Mutating a nanobody against a DUF6968 protein

The target was a DUF6968 domain-containing protein from Pseudomonadota, or possibly one domain of it, and the binder was a 126-residue nanobody. Nothing was tested at the bench: all structures and all effects on binding came from a model.

Target sequence: MIETPFVDRRFELDGGELIVRFFAPSKAPGGEFQCPYVIGWPEREVRRYACGEDGLQALMLAMRTVHSDLVESDAYKAGRLTWCDQADLDLPPTWGVGPLYDRPPQP

Starting nanobody: QVQLQESGGGLVQAGGSLRLSCAASGNTGTIFRYGWYRQAPGKERELVASITPGRRTKYADSVKGRFTISRDNAKNTVYLQMNSLKPEDTAVYYCAAMDRVGDLSPGRGDDNYDYWGQGTQVTVSS

Backbone model:
């Protein structure tokens, strides 16, 4: 059976790509929702899931967890991992306020 | 790393009450679900109750209406209030915690708890 990701993101890594895939959240036998995700490091894939009270929370936590894992990686710290050629990876919880967005009007 | 420490166990007469506490320490922000398990001599460990951060609870049929699980997220502490105790409730009670992130593995079931306490003995006399 071929798994189809719900969404993915392709980061720049060492002149190639790092592909992160998120799969549709689903309810586990224990009652929690789980959002599977895969971080496609060239040397190994990291296959995990994040838990949530519902599918949306599981997805949000998966994205947050991926963000933390990526910025703590050696590749990121060495400046070899970017998104749209910048260090801001545009993932929760700091989504929507980075260099890829216009500043909102000041109050 | 999360450490769990149970307290509140002891000897009680049938019909009595006990309140178990489980203090979590370490990197507790990664925990999604707490559970209380028990294991009587010669029996398999069984889930007694569980609770999520949103305070959704689950109970074993044998304890519904008698036991109440609760959590204090600010204190990282989980409680099990046990009322109307019966000799059949005699067991070692374990606090367990499930991380919000897990490895994808074939055959993982609904008992994927990552951290376990050392247990506290509850003995209910006739």
């Amino acid at each position: 059976m071929i798994e189809t990701p719900f969404v993915d993101r392709r980061f720049e890594l060492d002149g190639g790509e790092l592909i992160v895939r998120f799969f549709a959240p689903s309810k586990a036998p224990g009652g929690e929702f789980q959002c599977p995700y895969v971080i496609g490091w060239p040397e190994r894939e990291v296959r995990r899931y994040a838990c949530g009270e519902d599918g949306l929370q599981a997805l949000m936590l998966a994205m947050r967890t991926v963000h933390s894992d990526l910025v703590e990686s050696d590749a990121y710290k060495a400046g070899r991992l970017t998104w749209c050629d910048q260090a801001d990876l545009d993932l929760p919880p700091t989504w929507g306020v980075g260099p890829l967005y216009d500043r909102p009007p000041q109050p | 790393q999360v450490q769990l420490q149970e307290s509140g166990g002891g000897l009680v007469q049938a019909g009595g009450s006990l309140r178990l506490s489980c203090a979590a320490s370490g990197n507790t922000g990664t925990i999604f679900r707490y559970g209380w398990y028990r294991q009587a001599p010669g029996k398999e460990r069984e889930l007694v109750a569980s609770i999520t951060p949103g305070r959704r609870t689950k109970y074993a049929d044998s304890v519904k209406g008698r036991f109440t699980i609760s959590r204090d997220n600010a204190k990282n502490t989980v409680y099990l209030q046990m009322n109307s105790l019966k000799p059949e409730d005699t067991a070692v009670y374990y606090c367990a915690a499930m991380d919000r992130v897990g490895d994808l593995s074939p055959g993982r079931g609904d008992d994927n708890y990552d951290y376990w306490g050392q247990g506290t003995q509850v003995t209910v006399s006739s």

Residues are numbered sequentially along each chain, with no antibody scheme. The site on the target comprised a strand running from Arg47 to Gly52, the loop residue Glu53, a neighboring stretch around Gly30 and Glu32, and a helix bearing Leu61 and Thr65. The nanobody's CDR3 loop lay along the strand, CDR1 sat by the target's Glu32, and CDR2 faced its Glu53. The starting sequence served as the initial working design, against which mutations were compared.

Mutating Arg33 to Asp in CDR1 was predicted to be neutral. The arginine had formed a salt bridge with the target's Glu32 and a hydrogen bond to its Gly30 backbone, whereas aspartate put like charges together. New hydrogen bonds from the binder's Ser50 and Lys58 to the target's backbone may have compensated. Arg33 was retained.

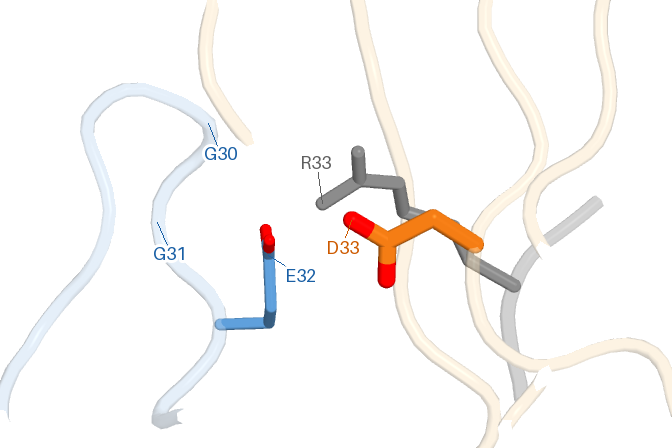
Arg33 to Asp near the target's Gly30 and Glu32, with the old side chain gray, the new one orange and target residues blue. In every panel, a dashed line is a polar contact in that particular model; the text follows the consensus of the predictions, so the two can differ.

With Asp103 changed to Tyr in CDR3, the nanobody was predicted to bind worse. Aspartate had only grazed target residues Arg47 to Tyr49. Tyrosine packed against Arg48, but the binder's Arg108 lost its hydrogen bond to Tyr49. Removing a negative charge near two target arginines may also have been costly, and Asp103 stayed.

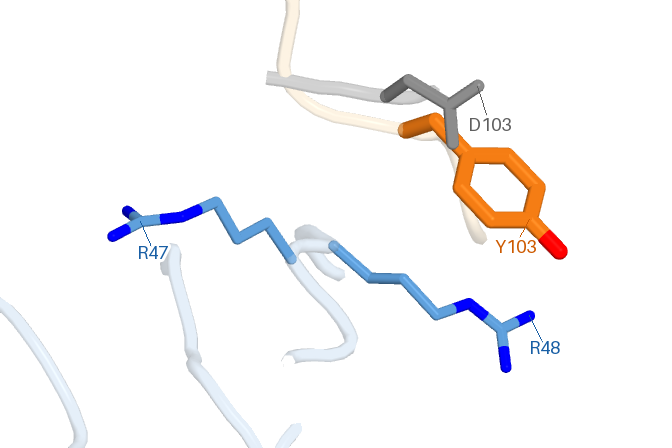
Asp103 to Tyr beside the target's Arg47 and Arg48.

Gly102 to Phe was predicted to be deleterious. The glycine had made a backbone-to-backbone hydrogen bond with the target's Tyr49. The model could not place the mutant reliably, so no contacts explained the result, and the mutation was dropped.

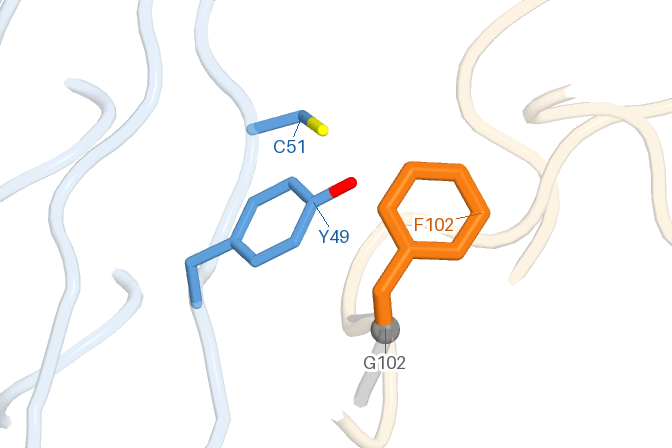
Gly102 to Phe with the target's Tyr49 and Cys51.

A design combining Thr52 to Lys with Arg100 to His was far less likely to bind, by the model. Thr52 in CDR2 had hydrogen-bonded to the target's Glu53, and the backbone of Arg100 in CDR3 had paired with that of its Cys51. The new pose was too uncertain to interpret, and neither mutation could be singled out. Both were discarded.

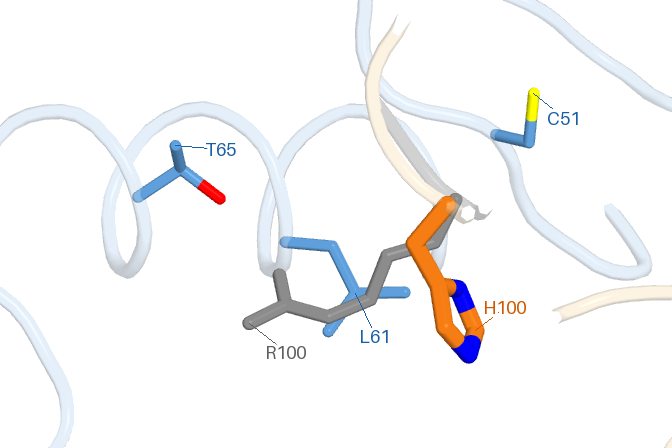
Arg100 to His near the target's Cys51, Leu61 and Thr65.

Arg100 to Lys together with Gly102 to Arg was predicted to be beneficial. Both positions kept their backbone bonds to the target strand. Lys100 also packed against the target's Leu61, while Arg102 added packing and another hydrogen bond to its Tyr49. Between them, the binder's Val101 gained contact with Ala50 and Leu61, although Leu104 left the target's Pro36 and Arg108 lost its bond to Tyr49.

Long, flexible side chains can lay their hydrocarbon stems against a surface while leaving their charged tips in water, which may explain the fit. Credit could not be divided between the mutations, and both entered the working design.

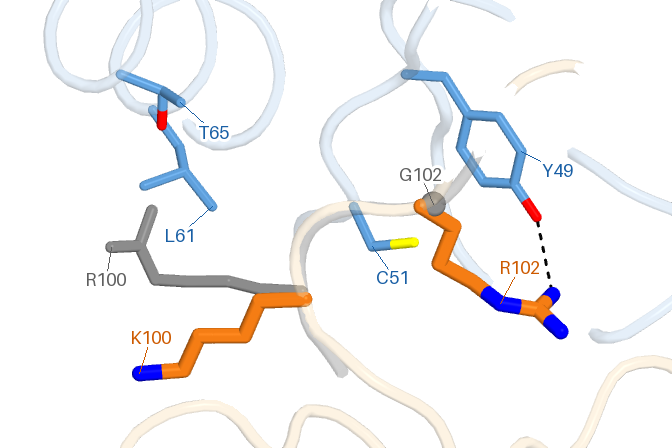
Arg100 to Lys and Gly102 to Arg with the target's Tyr49, Cys51, Leu61 and Thr65.

Replacing Asp110 with Ala left predicted binding essentially unchanged. Neither side chain made a lasting contact with the target in this comparison, so there was apparently little to gain or lose. The aspartate remained.

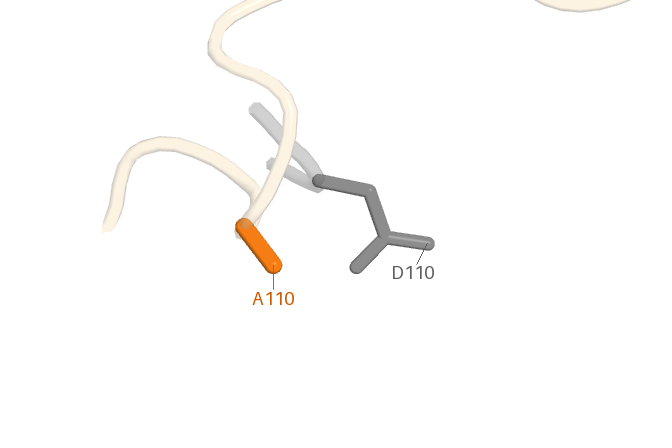
Asp110 to Ala, with no target residue near enough to be drawn.

The Pro106 to Lys design was predicted to bind better. Proline had made no persistent contact, and lysine merely brushed the target's Tyr49. The gains came further along CDR3: the Gly107 backbone hydrogen-bonded to Tyr49, and Arg108 to the target's Ser26 and Gln34. Proline restricts the backbone, so its removal may have let the loop settle against the target. Lys106 joined the working design.

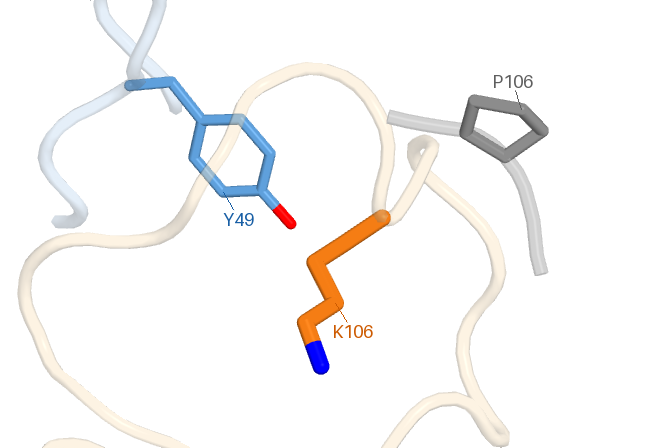
Pro106 to Lys near the target's Tyr49, with the old binder superimposed on the new pose.

Phe32 to Ile in CDR1 was predicted to be strongly deleterious. The aromatic ring had covered the target's Glu32, Cys51, Gly52 and Glu53, but isoleucine reached only Cys51 and Gly52. The binder's Met98 also lost contact with Glu32, and Val101 with Tyr37, despite small gains elsewhere in CDR3. A broad, flat ring probably suited a patch where glycine leaves the backbone exposed. Phe32 was kept.

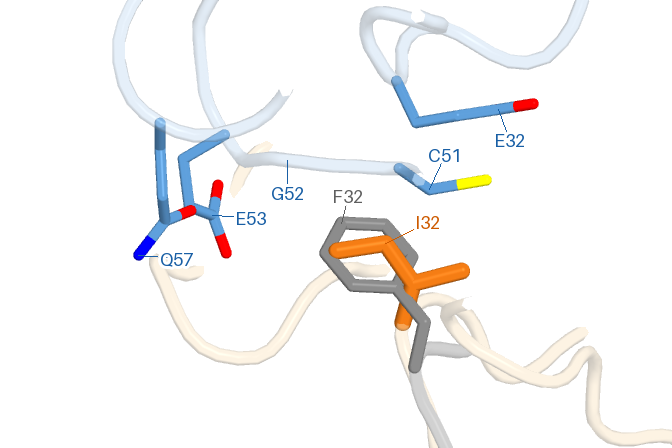
Phe32 to Ile with the target's Glu32, Cys51, Gly52 and Glu53.

Changing Lys100 to Pro made the nanobody much less likely to bind, by the model. Proline preserved both the backbone bond to the target's Cys51 and the packing on its Leu61. However, the binder's Phe32 lost contact with Glu53, and Met98 with Glu32. The rigid ring may have shifted the loops, although the local contacts did not account for so large an effect. Lysine stayed.

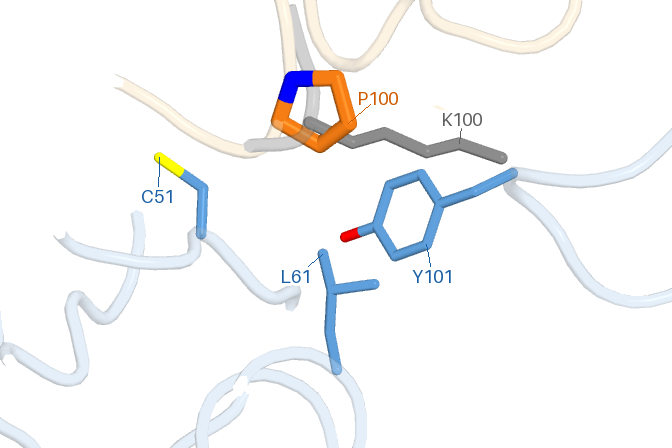
Lys100 to Pro near the target's Cys51, Leu61 and Tyr101, with the old binder superimposed on the new pose.

The paired CDR2 mutations Pro53 to Gly and Gly54 to Ser were predicted to be neutral. Position 53 gave up a marginal contact with the target's Glu53. Serine hydrogen-bonded to that glutamate, as the Gly54 backbone had done, and both Ser54 and Thr52 packed against it. One polar contact had apparently been traded for an equivalent, and neither mutation was adopted.

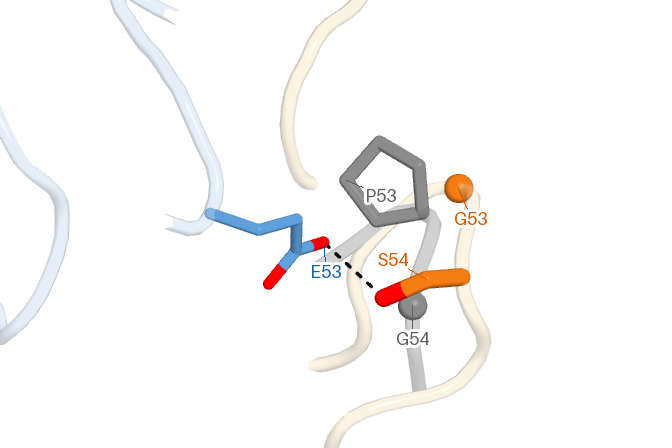
Pro53 to Gly and Gly54 to Ser beside the target's Glu53.

For Thr52 to Arg, the model predicted worse binding. Arginine replaced the threonine's hydrogen bond with a salt bridge to the target's Glu53 and also bonded to its Gly31 backbone. But the binder's Phe32 and Gly54 lost their contacts with Glu53, and Arg33 lost its bond to Gly30. The long side chain seemed to gain its charge pair by displacing its neighbors, and it was not kept.

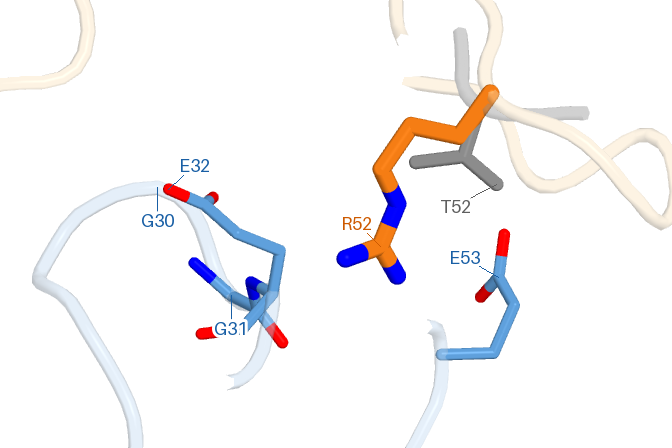
Thr52 to Arg with the target's Gly30, Gly31, Glu32 and Glu53.

Phe32 to Asn lowered the modelled likelihood of binding. Of the patch covered by the ring, asparagine touched only the target's Cys51, and the binder's Met98 again came away from Glu32. As with isoleucine, a smaller side chain appeared unable to replace the ring, though the contacts did not show why asparagine cost less. The working design was unchanged.

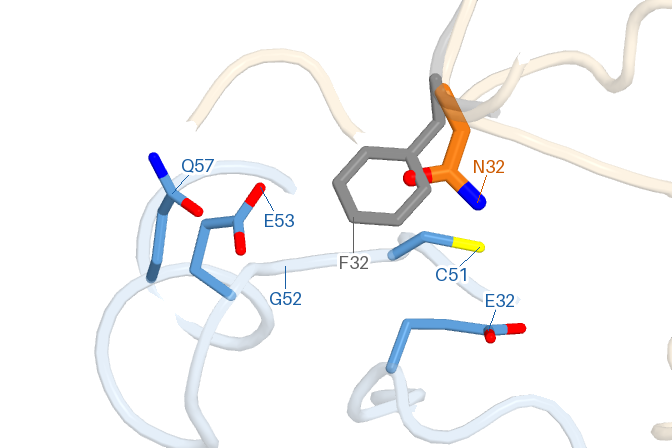
Phe32 to Asn near the target's Glu32, Cys51, Gly52 and Glu53.

Lys100 to Leu gave a design predicted to bind worse. Leucine kept the backbone bond to the target's Cys51 and packed on its Leu61, but the neighboring Val101 lost its own contact with Leu61. Branching may have crowded the valine where an unbranched chain had not. Lys100 was retained.

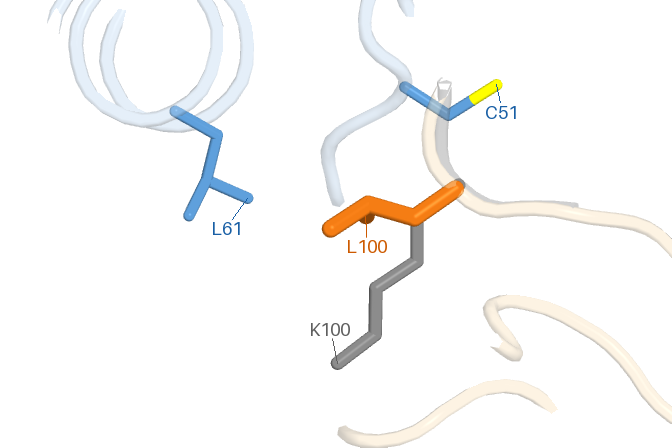
Lys100 to Leu with the target's Cys51 and Leu61.

Combining Pro53 to Leu with Arg56 to Lys made no appreciable difference to predicted binding. Leucine, like proline, hardly reached the target's Glu53. Lysine reproduced the arginine's salt bridge and its hydrogen bond to the Glu53 backbone, and added some packing, suggesting that either cation could serve. The pair was not carried forward.

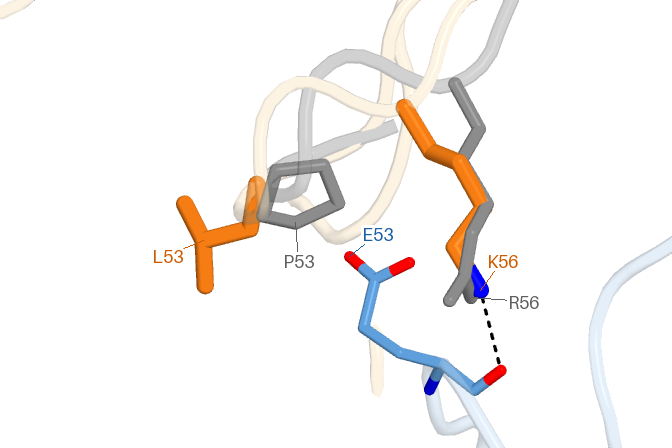
Pro53 to Leu and Arg56 to Lys beside the target's Glu53.

With Thr52 mutated to Val, the nanobody was predicted to bind far worse. Valine has nearly the shape of threonine, with a methyl group in place of the hydroxyl. It packed against the target's Glu53 but could not hydrogen-bond to it, probably leaving the carboxylate partly shielded from water and short of a partner. Together with the arginine result, this suggested a need for a small hydrogen-bond donor. Thr52 stayed.

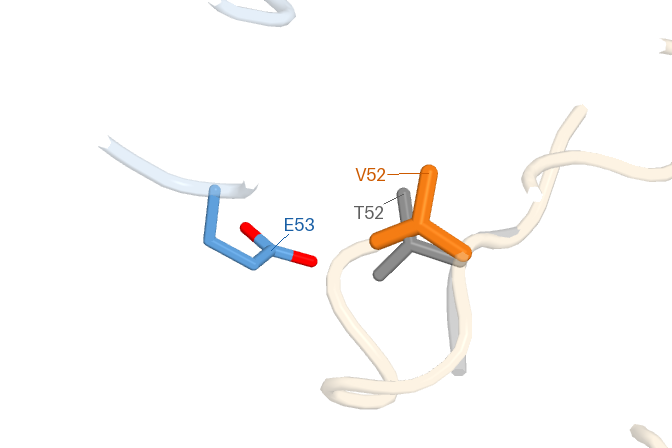
Thr52 to Val at the target's Glu53, with the old binder superimposed on the new pose.

The charge reversal Arg56 to Glu was predicted to be deleterious. Both the salt bridge and the hydrogen bond to the target's Glu53 disappeared, and the new glutamate scarcely touched it, as would be expected of like charges. Arginine was kept.

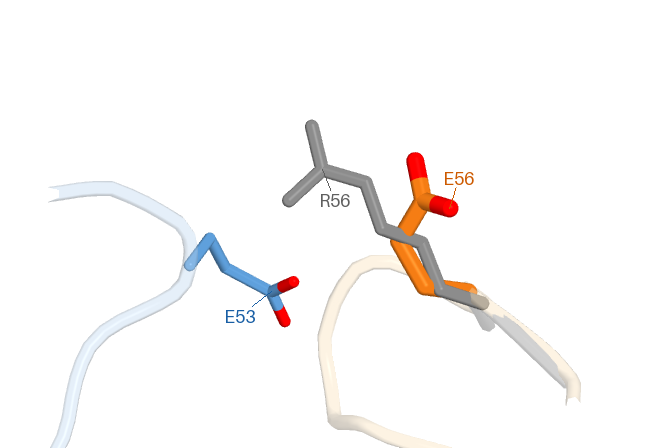
Arg56 to Glu near the target's Glu53.

Lys58 to Arg in CDR2 was neutral in the prediction. Lysine had skimmed the target's Pro29, whereas arginine packed on its Gly30. This exchange at the rim of the site apparently mattered little and was not adopted.

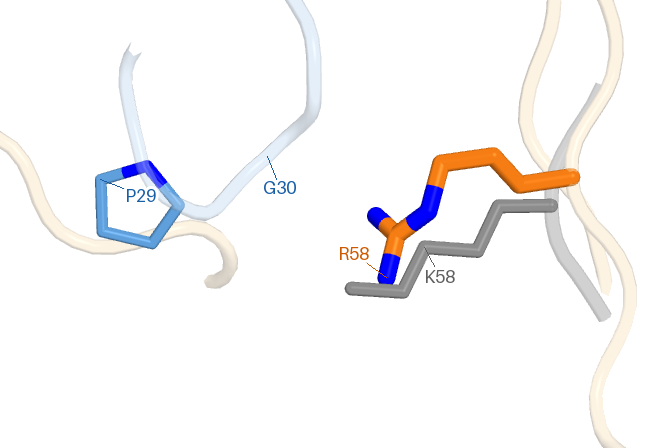
Lys58 to Arg with the target's Pro29 and Gly30.

The best design overall therefore carried Arg100 to Lys, Gly102 to Arg and Pro106 to Lys, all in CDR3. It was predicted to bind far better than the starting nanobody, and its interface was modelled with confidence.

Final nanobody: QVQLQESGGGLVQAGGSLRLSCAASGNTGTIFRYGWYRQAPGKERELVASITPGRRTKYADSVKGRFTISRDNAKNTVYLQMNSLKPEDTAVYYCAAMDKVRDLSKGRGDDNYDYWGQGTQVTVSS

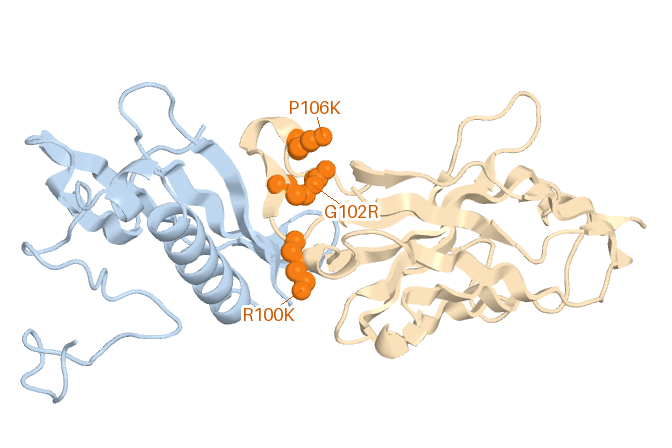
The whole final complex, with the target pale blue, the binder pale orange and side chains that differ from the start as orange spheres.

The predictions favored a CDR3 that paired its backbone with the target strand, binder positions 100, 102 and 104 meeting Cys51, Tyr49 and Arg47. Long, unbranched, positively charged side chains worked as a pair at 100 and 102, with hydrophobic Val101 and Leu104 packing alongside. Lysine was preferred to proline at 106, apparently helping Gly107 and Arg108 to form hydrogen bonds. Around the target's Glu53, the model favored an aromatic ring at binder position 32, a small hydroxyl-bearing side chain at 52 and a positive charge at 56.

Binder positions 33, 53, 54, 58 and 110 tolerated the changes tried. The predictions argued against smaller, nonaromatic residues at 32, a long or nonpolar residue at 52, an acid at 56, proline or leucine at 100, and aromatic rings at 102 or 103.